Mutations in a nanobody modelled against a DUF1653 domain-containing protein

The starting design is a nanobody that meets its target, a DUF1653 domain-containing protein, mainly through its CDR3 loop. All structures and effects on binding described here are computed, not measured.

Target: MNKIPNGIYEHYKGKQYEVLGIVHHSETVEPLVLYKALYEIPQFGKDSLWVRPLKIFTENVMVNGKETPRFKFVRKK

Starting design: QVKLEESGGGLVQAGGSLRLSCAASGSTEGLGFEGWFRQAPGKEREFVADILVRGGRTYYADSVKGRFTIYRDNYKNTVYLQMNSLKPEDTAVYYCNALPGEDLRLYWGQGTQVTVSS

Backbone model:
């Protein structure tokens, strides 16, 4: 199942992002989460767009000894 | 958290060379790129060069192309800026920065002064 809801997600380090959808790498067909940074990154400007493999985006990571979602769904937009 | 420490700045005569270093420590897995900005007195911070950690692609500001070379030692988690043919207008505080792919949070070093005299 390669679906997650669109909307606002919070990274475990605290920053928030808007997930816009799932895209696929045209050569490998790998599903990638398309998401937008909700803050300015100087080299990339405001509202920069990024991709992360769906598997990595949705996995848990260890934070201070606890399994924590890498990105936690917060709300729909 | 990523901590960046610059070194290698100093006073050099025009036409000379310096090599800046930026050592990254802390949570450095997943760095996307590292780079250099500089800020002369009374001016805004400007882009100098960066390098993608994966693949090693480099990008340079037009004002430094052909004179500066950025490269990385992945083993040491250190990025270098080799500055050749230095000009007085290269005088500035040079800041390294890094963008971990993990959270896209840009980290900055404290800066190292480069002064180019005629």
């Amino acid at each position: 199942m390669n679906k997650i809801p669109n909307g606002i997600y919070e990274h475990y380090k605290g920053k928030q992002y808007e997930v816009l959808g799932i895209v696929h790498h045209s050569e490998t067909v790998e599903p990638l989460v398309l998401y937008k940074a909700l803050y300015e990154i100087p080299q990339f400007g405001k509202d920069s767009l990024w991709v992360r493999p769906l598997k990595i985006f949705t996995e848990n990571v260890m934070v201070n000894g606890k399994e924590t979602p890498r990105f936690k769904f917060v709300r729909k937009k | 958290q990523v901590k960046l420490e610059e070194s290698g700045g100093g006073l050099v005569q025009a036409g000379g060379s310096l090599r800046l270093s930026c050592a990254a420590s802390g949570s450095t897995e997943g760095l996307g790129f590292e780079g250099w900005f500089r800020q002369a007195p009374g001016k805004e911070r400007e882009f100098v060069a960066d390098i993608l950690v994966r693949g090693g692609r480099t990008y340079y500001a037009d004002s430094v192309k052909g004179r500066f070379t950025i490269y990385r030692d992945n083993y040491k988690n250190t990025v270098y800026l080799q500055m050749n043919s230095l000009k007085p207008e290269d005088t500035a505080v040079y800041y390294c920065n890094a963008l971990p792919g993990e959270d896209l949070r840009l980290y900055w070093g404290q800066g190292t002064q480069v002064t180019v005299s005629s």

Numbering is sequential along each chain and follows no antibody scheme. In CDR3, Glu102 forms salt bridges with target Arg52 and Arg70 and hydrogen bonds with target His11. The backbone from Gly101 to Leu104 hydrogen-bonds to target His11, Tyr17, Tyr39 and Arg52. Leu99 and Leu104 lie against target Trp50, Leu106 against target Pro42, and Phe33 of CDR1 against target Gln43 and Phe44. Each design mutates the nanobody that is best so far, called the reference.

Design 1 introduces Glu102Val and Arg105Val and is expected to reduce affinity. No reliable pose emerges. Arg105 only grazed target Tyr39, so the likelier cause is Val102, which has no charge to pair with the target's arginines. The starting design remains the reference.

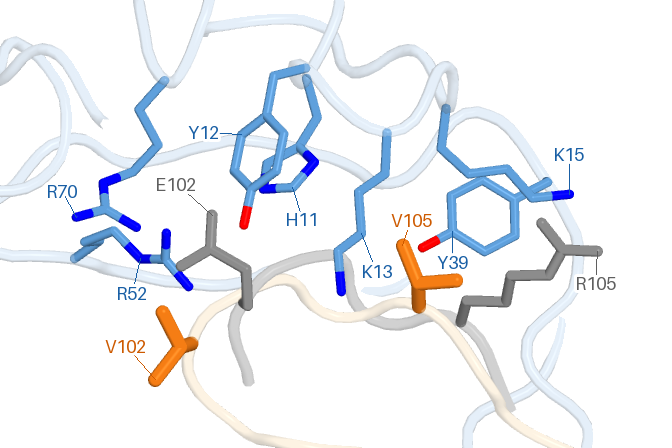
Glu102Val and Arg105Val near target His11, Lys15, Arg52 and Arg70, with old side chains gray, new ones orange and target residues blue. Only one of the repeated predictions is pictured each time, with dashes for its possible hydrogen bonds; the description keeps to bonds found in a majority of the models.

Design 2 makes the single mutation Phe33Leu, and the modelled interaction gets stronger. Leucine touches target Gln43 and Phe44 just as phenylalanine did. The smaller side chain may fit more easily, though the contacts show no difference. This becomes the reference.

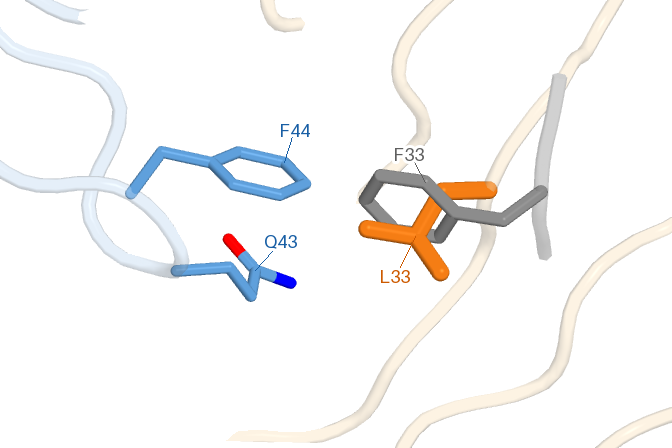
Phe33Leu with target Gln43 and Phe44.

Design 3 combines Leu33Met, Glu34Met and Leu106Phe, which together are expected to enhance affinity. Met33 keeps target Phe44 but leaves Gln43, and position 34 has no lasting contact before or after. Phe106 stays on target Pro42, while Leu104 gains target Ile41. Better nonpolar packing along this target loop is plausible, but no single mutation can be credited. All three are carried forward.

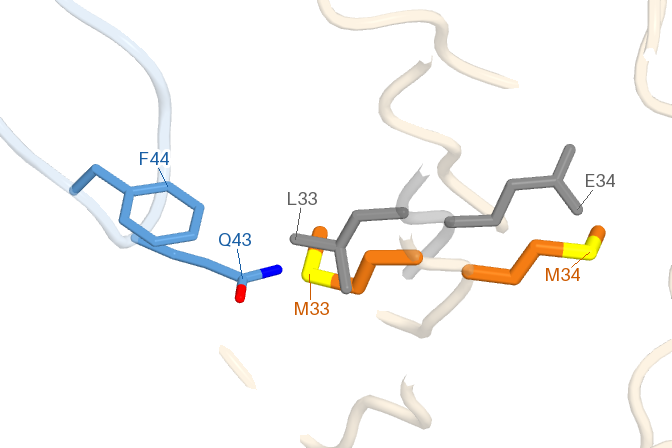
Leu33Met and Glu34Met beside target Gln43 and Phe44.

In design 4, Gly55Asn, Arg57Ser and Arg105Glu are expected to hurt. The two CDR2 positions make no consistent contact in either form. In the reference, Arg105 hydrogen-bonds to the backbone of target Lys13 and rests on target Lys15 despite their like charges. Glu105 gives up both and merely brushes target Tyr39. The mutations are dropped.

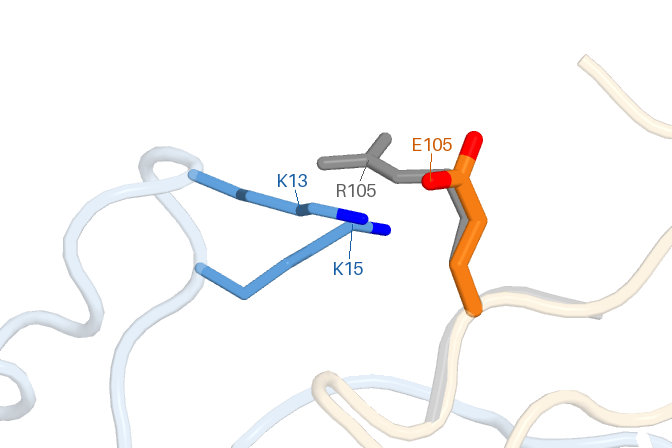
Arg105Glu with target Lys13 and Lys15.

Design 5 carries Arg105Glu alone and is expected to reduce affinity sharply. Glutamate might seem a natural partner for target Lys15, but it hardly reaches that residue, and the hydrogen bond to target Lys13 is lost. Leu99 gains contact with target Trp50, apparently too little compensation. Design 3 remains the reference.

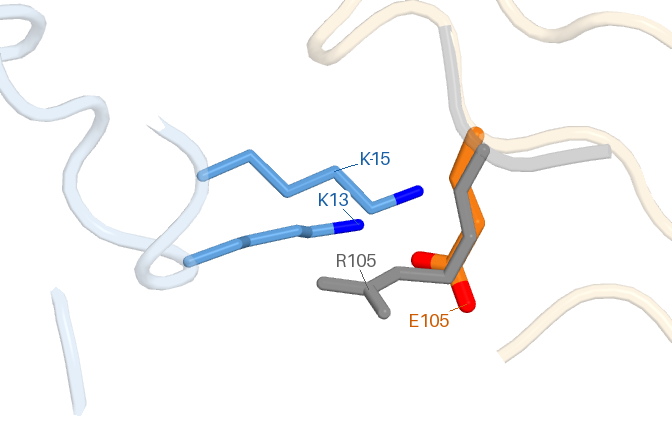
Arg105Glu, as a single mutation, with target Lys13 and Lys15.

With Glu29Asp, Pro100Thr and Arg105Glu, design 6 has a stronger modelled interaction. Glu105 now forms a salt bridge with target Lys15, and Leu104 gains target Tyr17 while Leu99 loses target Ile41. Neither position 29 nor 100 holds a contact of its own. Removing the rigid proline may let CDR3 bring the glutamate into reach, although Glu29Asp could also contribute. This is the new reference.

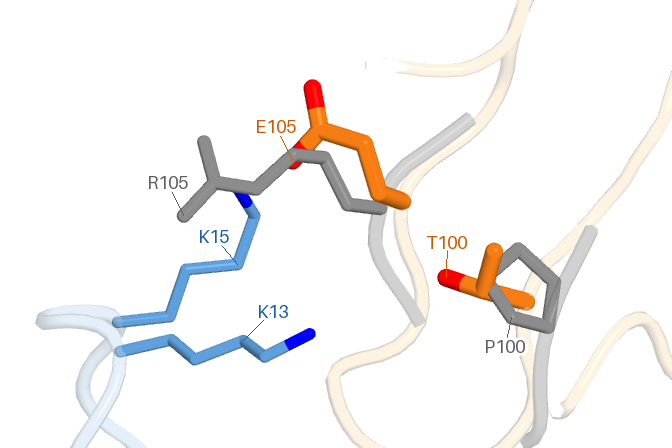
Arg105Glu and Pro100Thr with target Lys13 and Lys15.

Design 7 introduces Gly101Gln, Asp103Gln and Phe106Ile, and the modelled interaction gets much weaker. Gln101 keeps the backbone bond to target Arg52, Gln103 adds hydrogen bonds to the backbone of target Gly14 and Lys15, and Ile106 adds target Tyr39. However, Glu105 loses its salt bridge, Leu104 leaves target Tyr17, and framework Phe47 leaves target Gln43. The added contacts may matter less than the lost charge pairing. None of the mutations is kept.

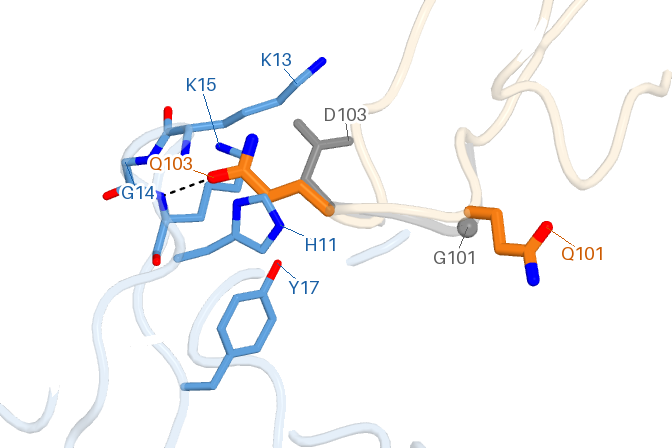
Asp103Gln and Gly101Gln with target His11, Lys13, Gly14, Lys15 and Tyr17.

Design 8 pairs Arg57Ser with Gly101Arg and is expected to help. Position 57 stays out of contact, and Arg101 makes the same backbone bond to target Arg52 as glycine. Elsewhere, Asp103 gains a salt bridge with target Lys15 and Phe106 reaches target Gln43, while Met33 leaves target Phe44 and Leu104 leaves target Tyr17. The benefit therefore looks indirect, perhaps a shift in how CDR3 sits. Both mutations enter the reference.

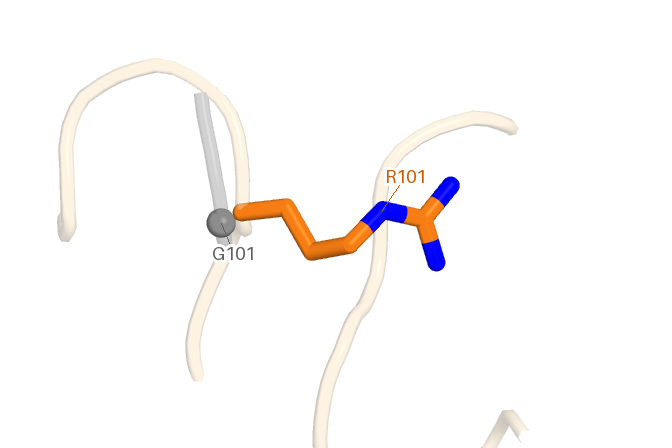
Gly101Arg, with no target residue close enough to be drawn.

Design 9, with Asp50Ser, Glu105Gln and Phe106Pro, is expected to reduce affinity. Ser50 in CDR2 loses the aspartate's hydrogen bond to target Gln43, and Gln105 trades the salt bridge with target Lys15 for a hydrogen bond. Pro106 keeps target Pro42 but not Ile41 or Gln43. Each mutation gives something up, and the reference stands.

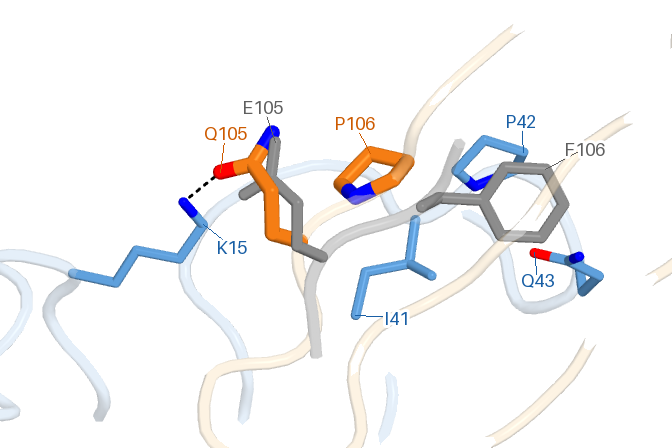
Phe106Pro and Glu105Gln with target Lys15, Ile41, Pro42 and Gln43.

In design 10, Asp50Glu, Leu99Ile and Leu104Gly are expected to hurt considerably. Glu50 scarcely meets target Gln43, and Ile99 moves from target Phe44 and Trp50 to Ile41 and Gln43. Gly104 has no side chain to cover target Ile41 and Trp50, and the backbone bond to target Tyr39 disappears too. Uncovering the tryptophan is a likely cost. The mutations are discarded.

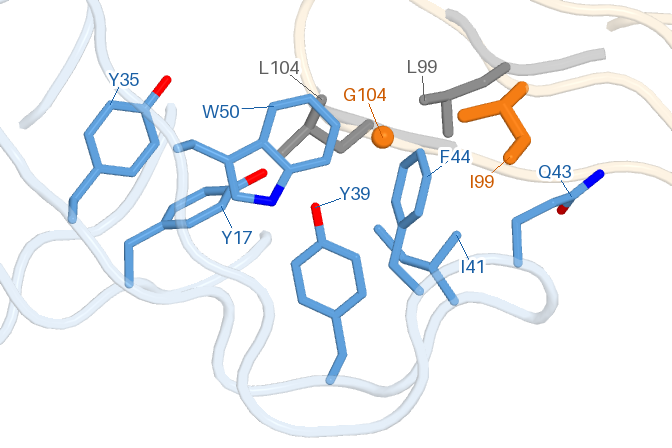
Leu104Gly and Leu99Ile with target Tyr39, Ile41, Gln43, Phe44 and Trp50.

Design 11 brings in Asn97Gly, Asp103Asn and Leu104Val, with a large expected reduction in affinity. Asn97 had only marginal contact with target Gln43, and Val104 keeps the leucine's partners. Neutral Asn103 preserves the backbone bonds but loses the salt bridge with target Lys15, as does the unmutated Glu105. Leaving that lysine unpaired may explain much of the decline. Design 8 stays the reference.

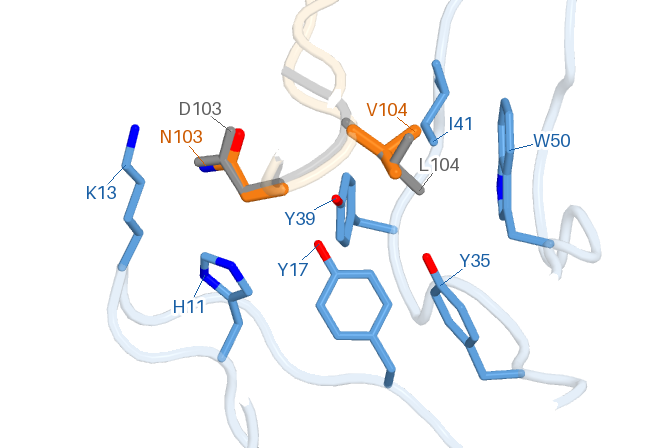
Asp103Asn and Leu104Val with target His11, Lys13, Tyr17, Tyr39, Ile41 and Trp50.

For design 12, the mutations are Leu52Ile, Glu102Asp and Asp103Ser, and the modelled interaction weakens. Binder position 52 remains off the interface. The shorter Asp102 still pairs with target Arg52 and Arg70, but loses its backbone bonds and its contact with target Tyr12. Ser103 leaves target His11, and neither it nor Glu105 forms a salt bridge with target Lys15. Either set of losses could be responsible, and the design is set aside.

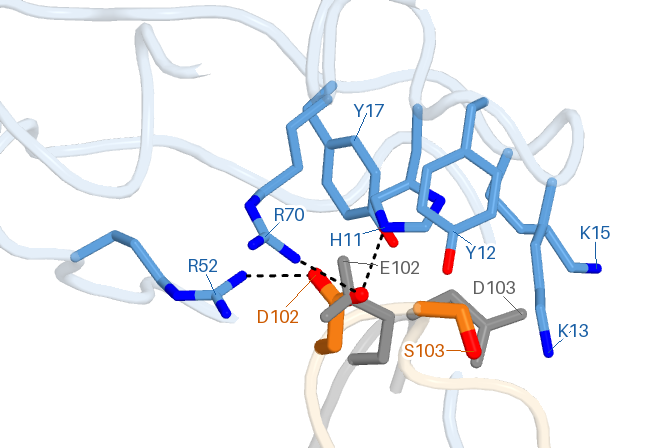
Glu102Asp and Asp103Ser with target His11, Tyr12, Lys13, Lys15, Arg52 and Arg70.

Design 13 combines Arg101His, Glu102Gln and Leu104Pro and is expected to reduce affinity severely. The complex cannot be placed with confidence, so the new contacts are unknown. Glutamine lacks the charge that engaged the target's arginines, and proline cannot donate a backbone hydrogen bond, so either could dislodge the loop. The reference is unchanged.

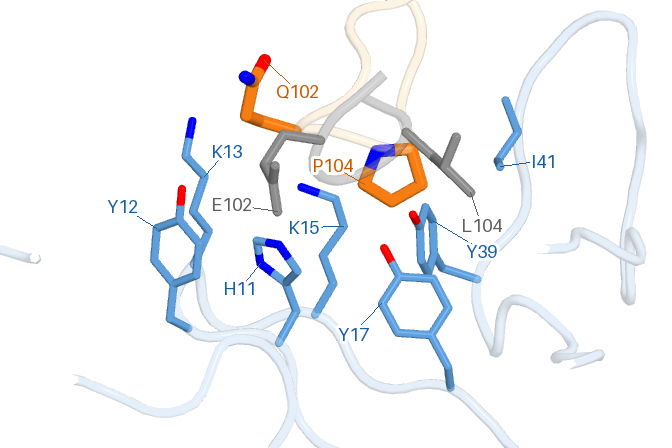
Glu102Gln and Leu104Pro, laid onto the reference pose, with target His11, Tyr12, Tyr17, Tyr39 and Ile41.

Design 14 introduces Asp50Thr and Leu104Tyr, which are expected to hurt. Thr50 retains the hydrogen bond to target Gln43. Tyr104 keeps target Ile41 and Trp50, reaches Tyr17, and hydrogen-bonds to Tyr35 and Arg52, but loses the backbone bond to target Tyr39. The larger ring may fill the site at the expense of the loop's alignment. Neither mutation is retained.

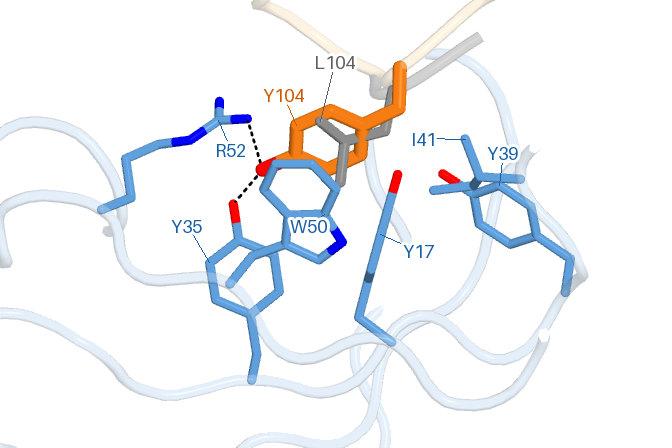
Leu104Tyr with target Tyr17, Tyr35, Tyr39, Ile41, Trp50 and Arg52.

With Arg101Ser and Phe106Leu, design 15 shows a weaker modelled interaction. Ser101 maintains the backbone bond to target Arg52. Leu106 touches only target Pro42, whereas phenylalanine also covered Ile41 and Gln43. Reduced coverage is the most visible cost, though an indirect role for Arg101 is possible. The reference holds.

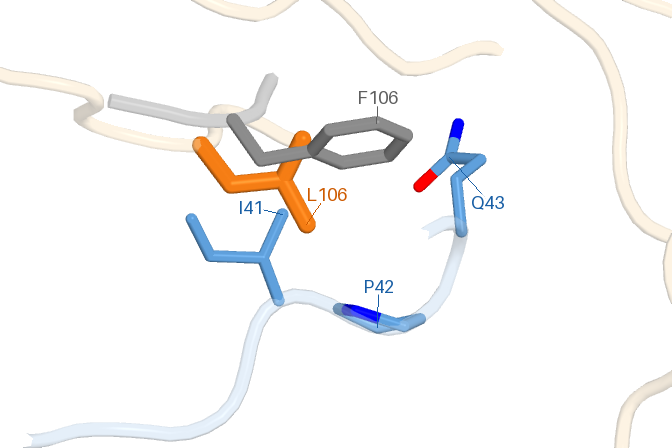
Phe106Leu with target Ile41, Pro42 and Gln43.

In design 16, Asp50Gly, Leu99Tyr and Phe106Thr are expected to hurt greatly. Gly50 loses the hydrogen bond to target Gln43, and the small Thr106 retains only target Pro42. Tyr99 keeps target Phe44 and Trp50, but Leu104 loses its backbone bond to target Tyr39. The hold on this target loop seems to loosen throughout, and the mutations are not adopted.

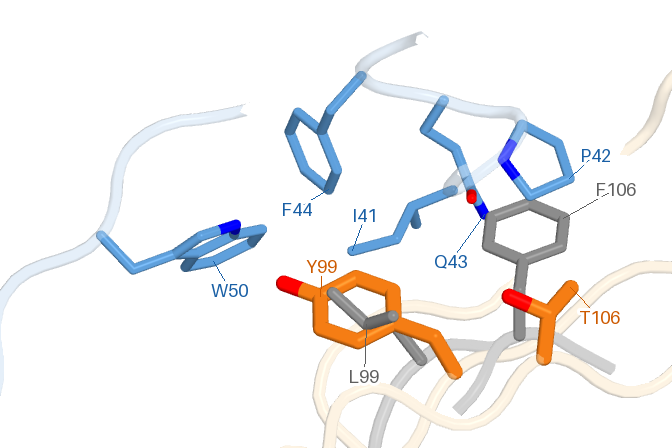
Leu99Tyr and Phe106Thr with target Ile41, Pro42, Gln43, Phe44 and Trp50.

Design 17 makes the single mutation Asp103Glu, and the modelled interaction becomes far weaker. Glu103 still touches target His11 and Lys13, but loses the salt bridge with Lys15 and the backbone bonds to Tyr17 and Tyr39. Glu102 also loses its backbone bond to target His11. Since the charge is unchanged, the extra methylene appears enough to displace the loop. The mutation is rejected.

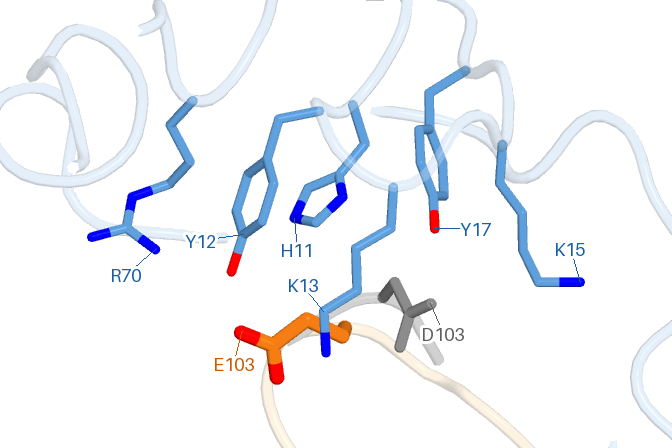
Asp103Glu with target His11, Tyr12, Lys13, Lys15, Tyr17 and Arg70.

The best design overall is design 8, which has a confident modelled interface and is expected to bind much more strongly than the starting design. It carries Glu29Asp, Phe33Met, Glu34Met, Arg57Ser, Pro100Thr, Gly101Arg, Arg105Glu and Leu106Phe.

Final design: QVKLEESGGGLVQAGGSLRLSCAASGSTDGLGMMGWFRQAPGKEREFVADILVRGGSTYYADSVKGRFTIYRDNYKNTVYLQMNSLKPEDTAVYYCNALTREDLEFYWGQGTQVTVSS

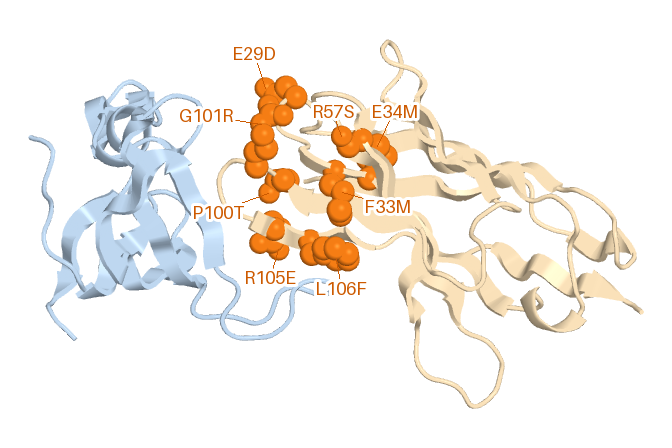
The whole final complex, with the target pale blue, the nanobody pale orange and side chains that differ from the start as orange spheres.

The predictions favor a CDR3 that sets well-placed acidic side chains against the target's basic residues while keeping its backbone bonded to target His11, Tyr17, Tyr39 and Arg52. Glutamate at 102 suits target Arg52 and Arg70, and aspartate at 103 suits target Lys15. Glutamate at 105 is favored only where the loop lets it reach that lysine, as seen once Thr100 and Asp29 are present.

Around the target's nonpolar residues, the predictions favor leucines at 99 and 104 over Trp50 and phenylalanine at 106 across Ile41, Pro42 and Gln43, with Asp50 hydrogen-bonding to that glutamine. They disfavor neutralizing 102 or 103, lengthening 103, shrinking 106, and making 104 much smaller or larger, although most of these changes appear only in combination. Extra contacts are not expected to help when they come at the cost of the salt bridges or backbone bonds.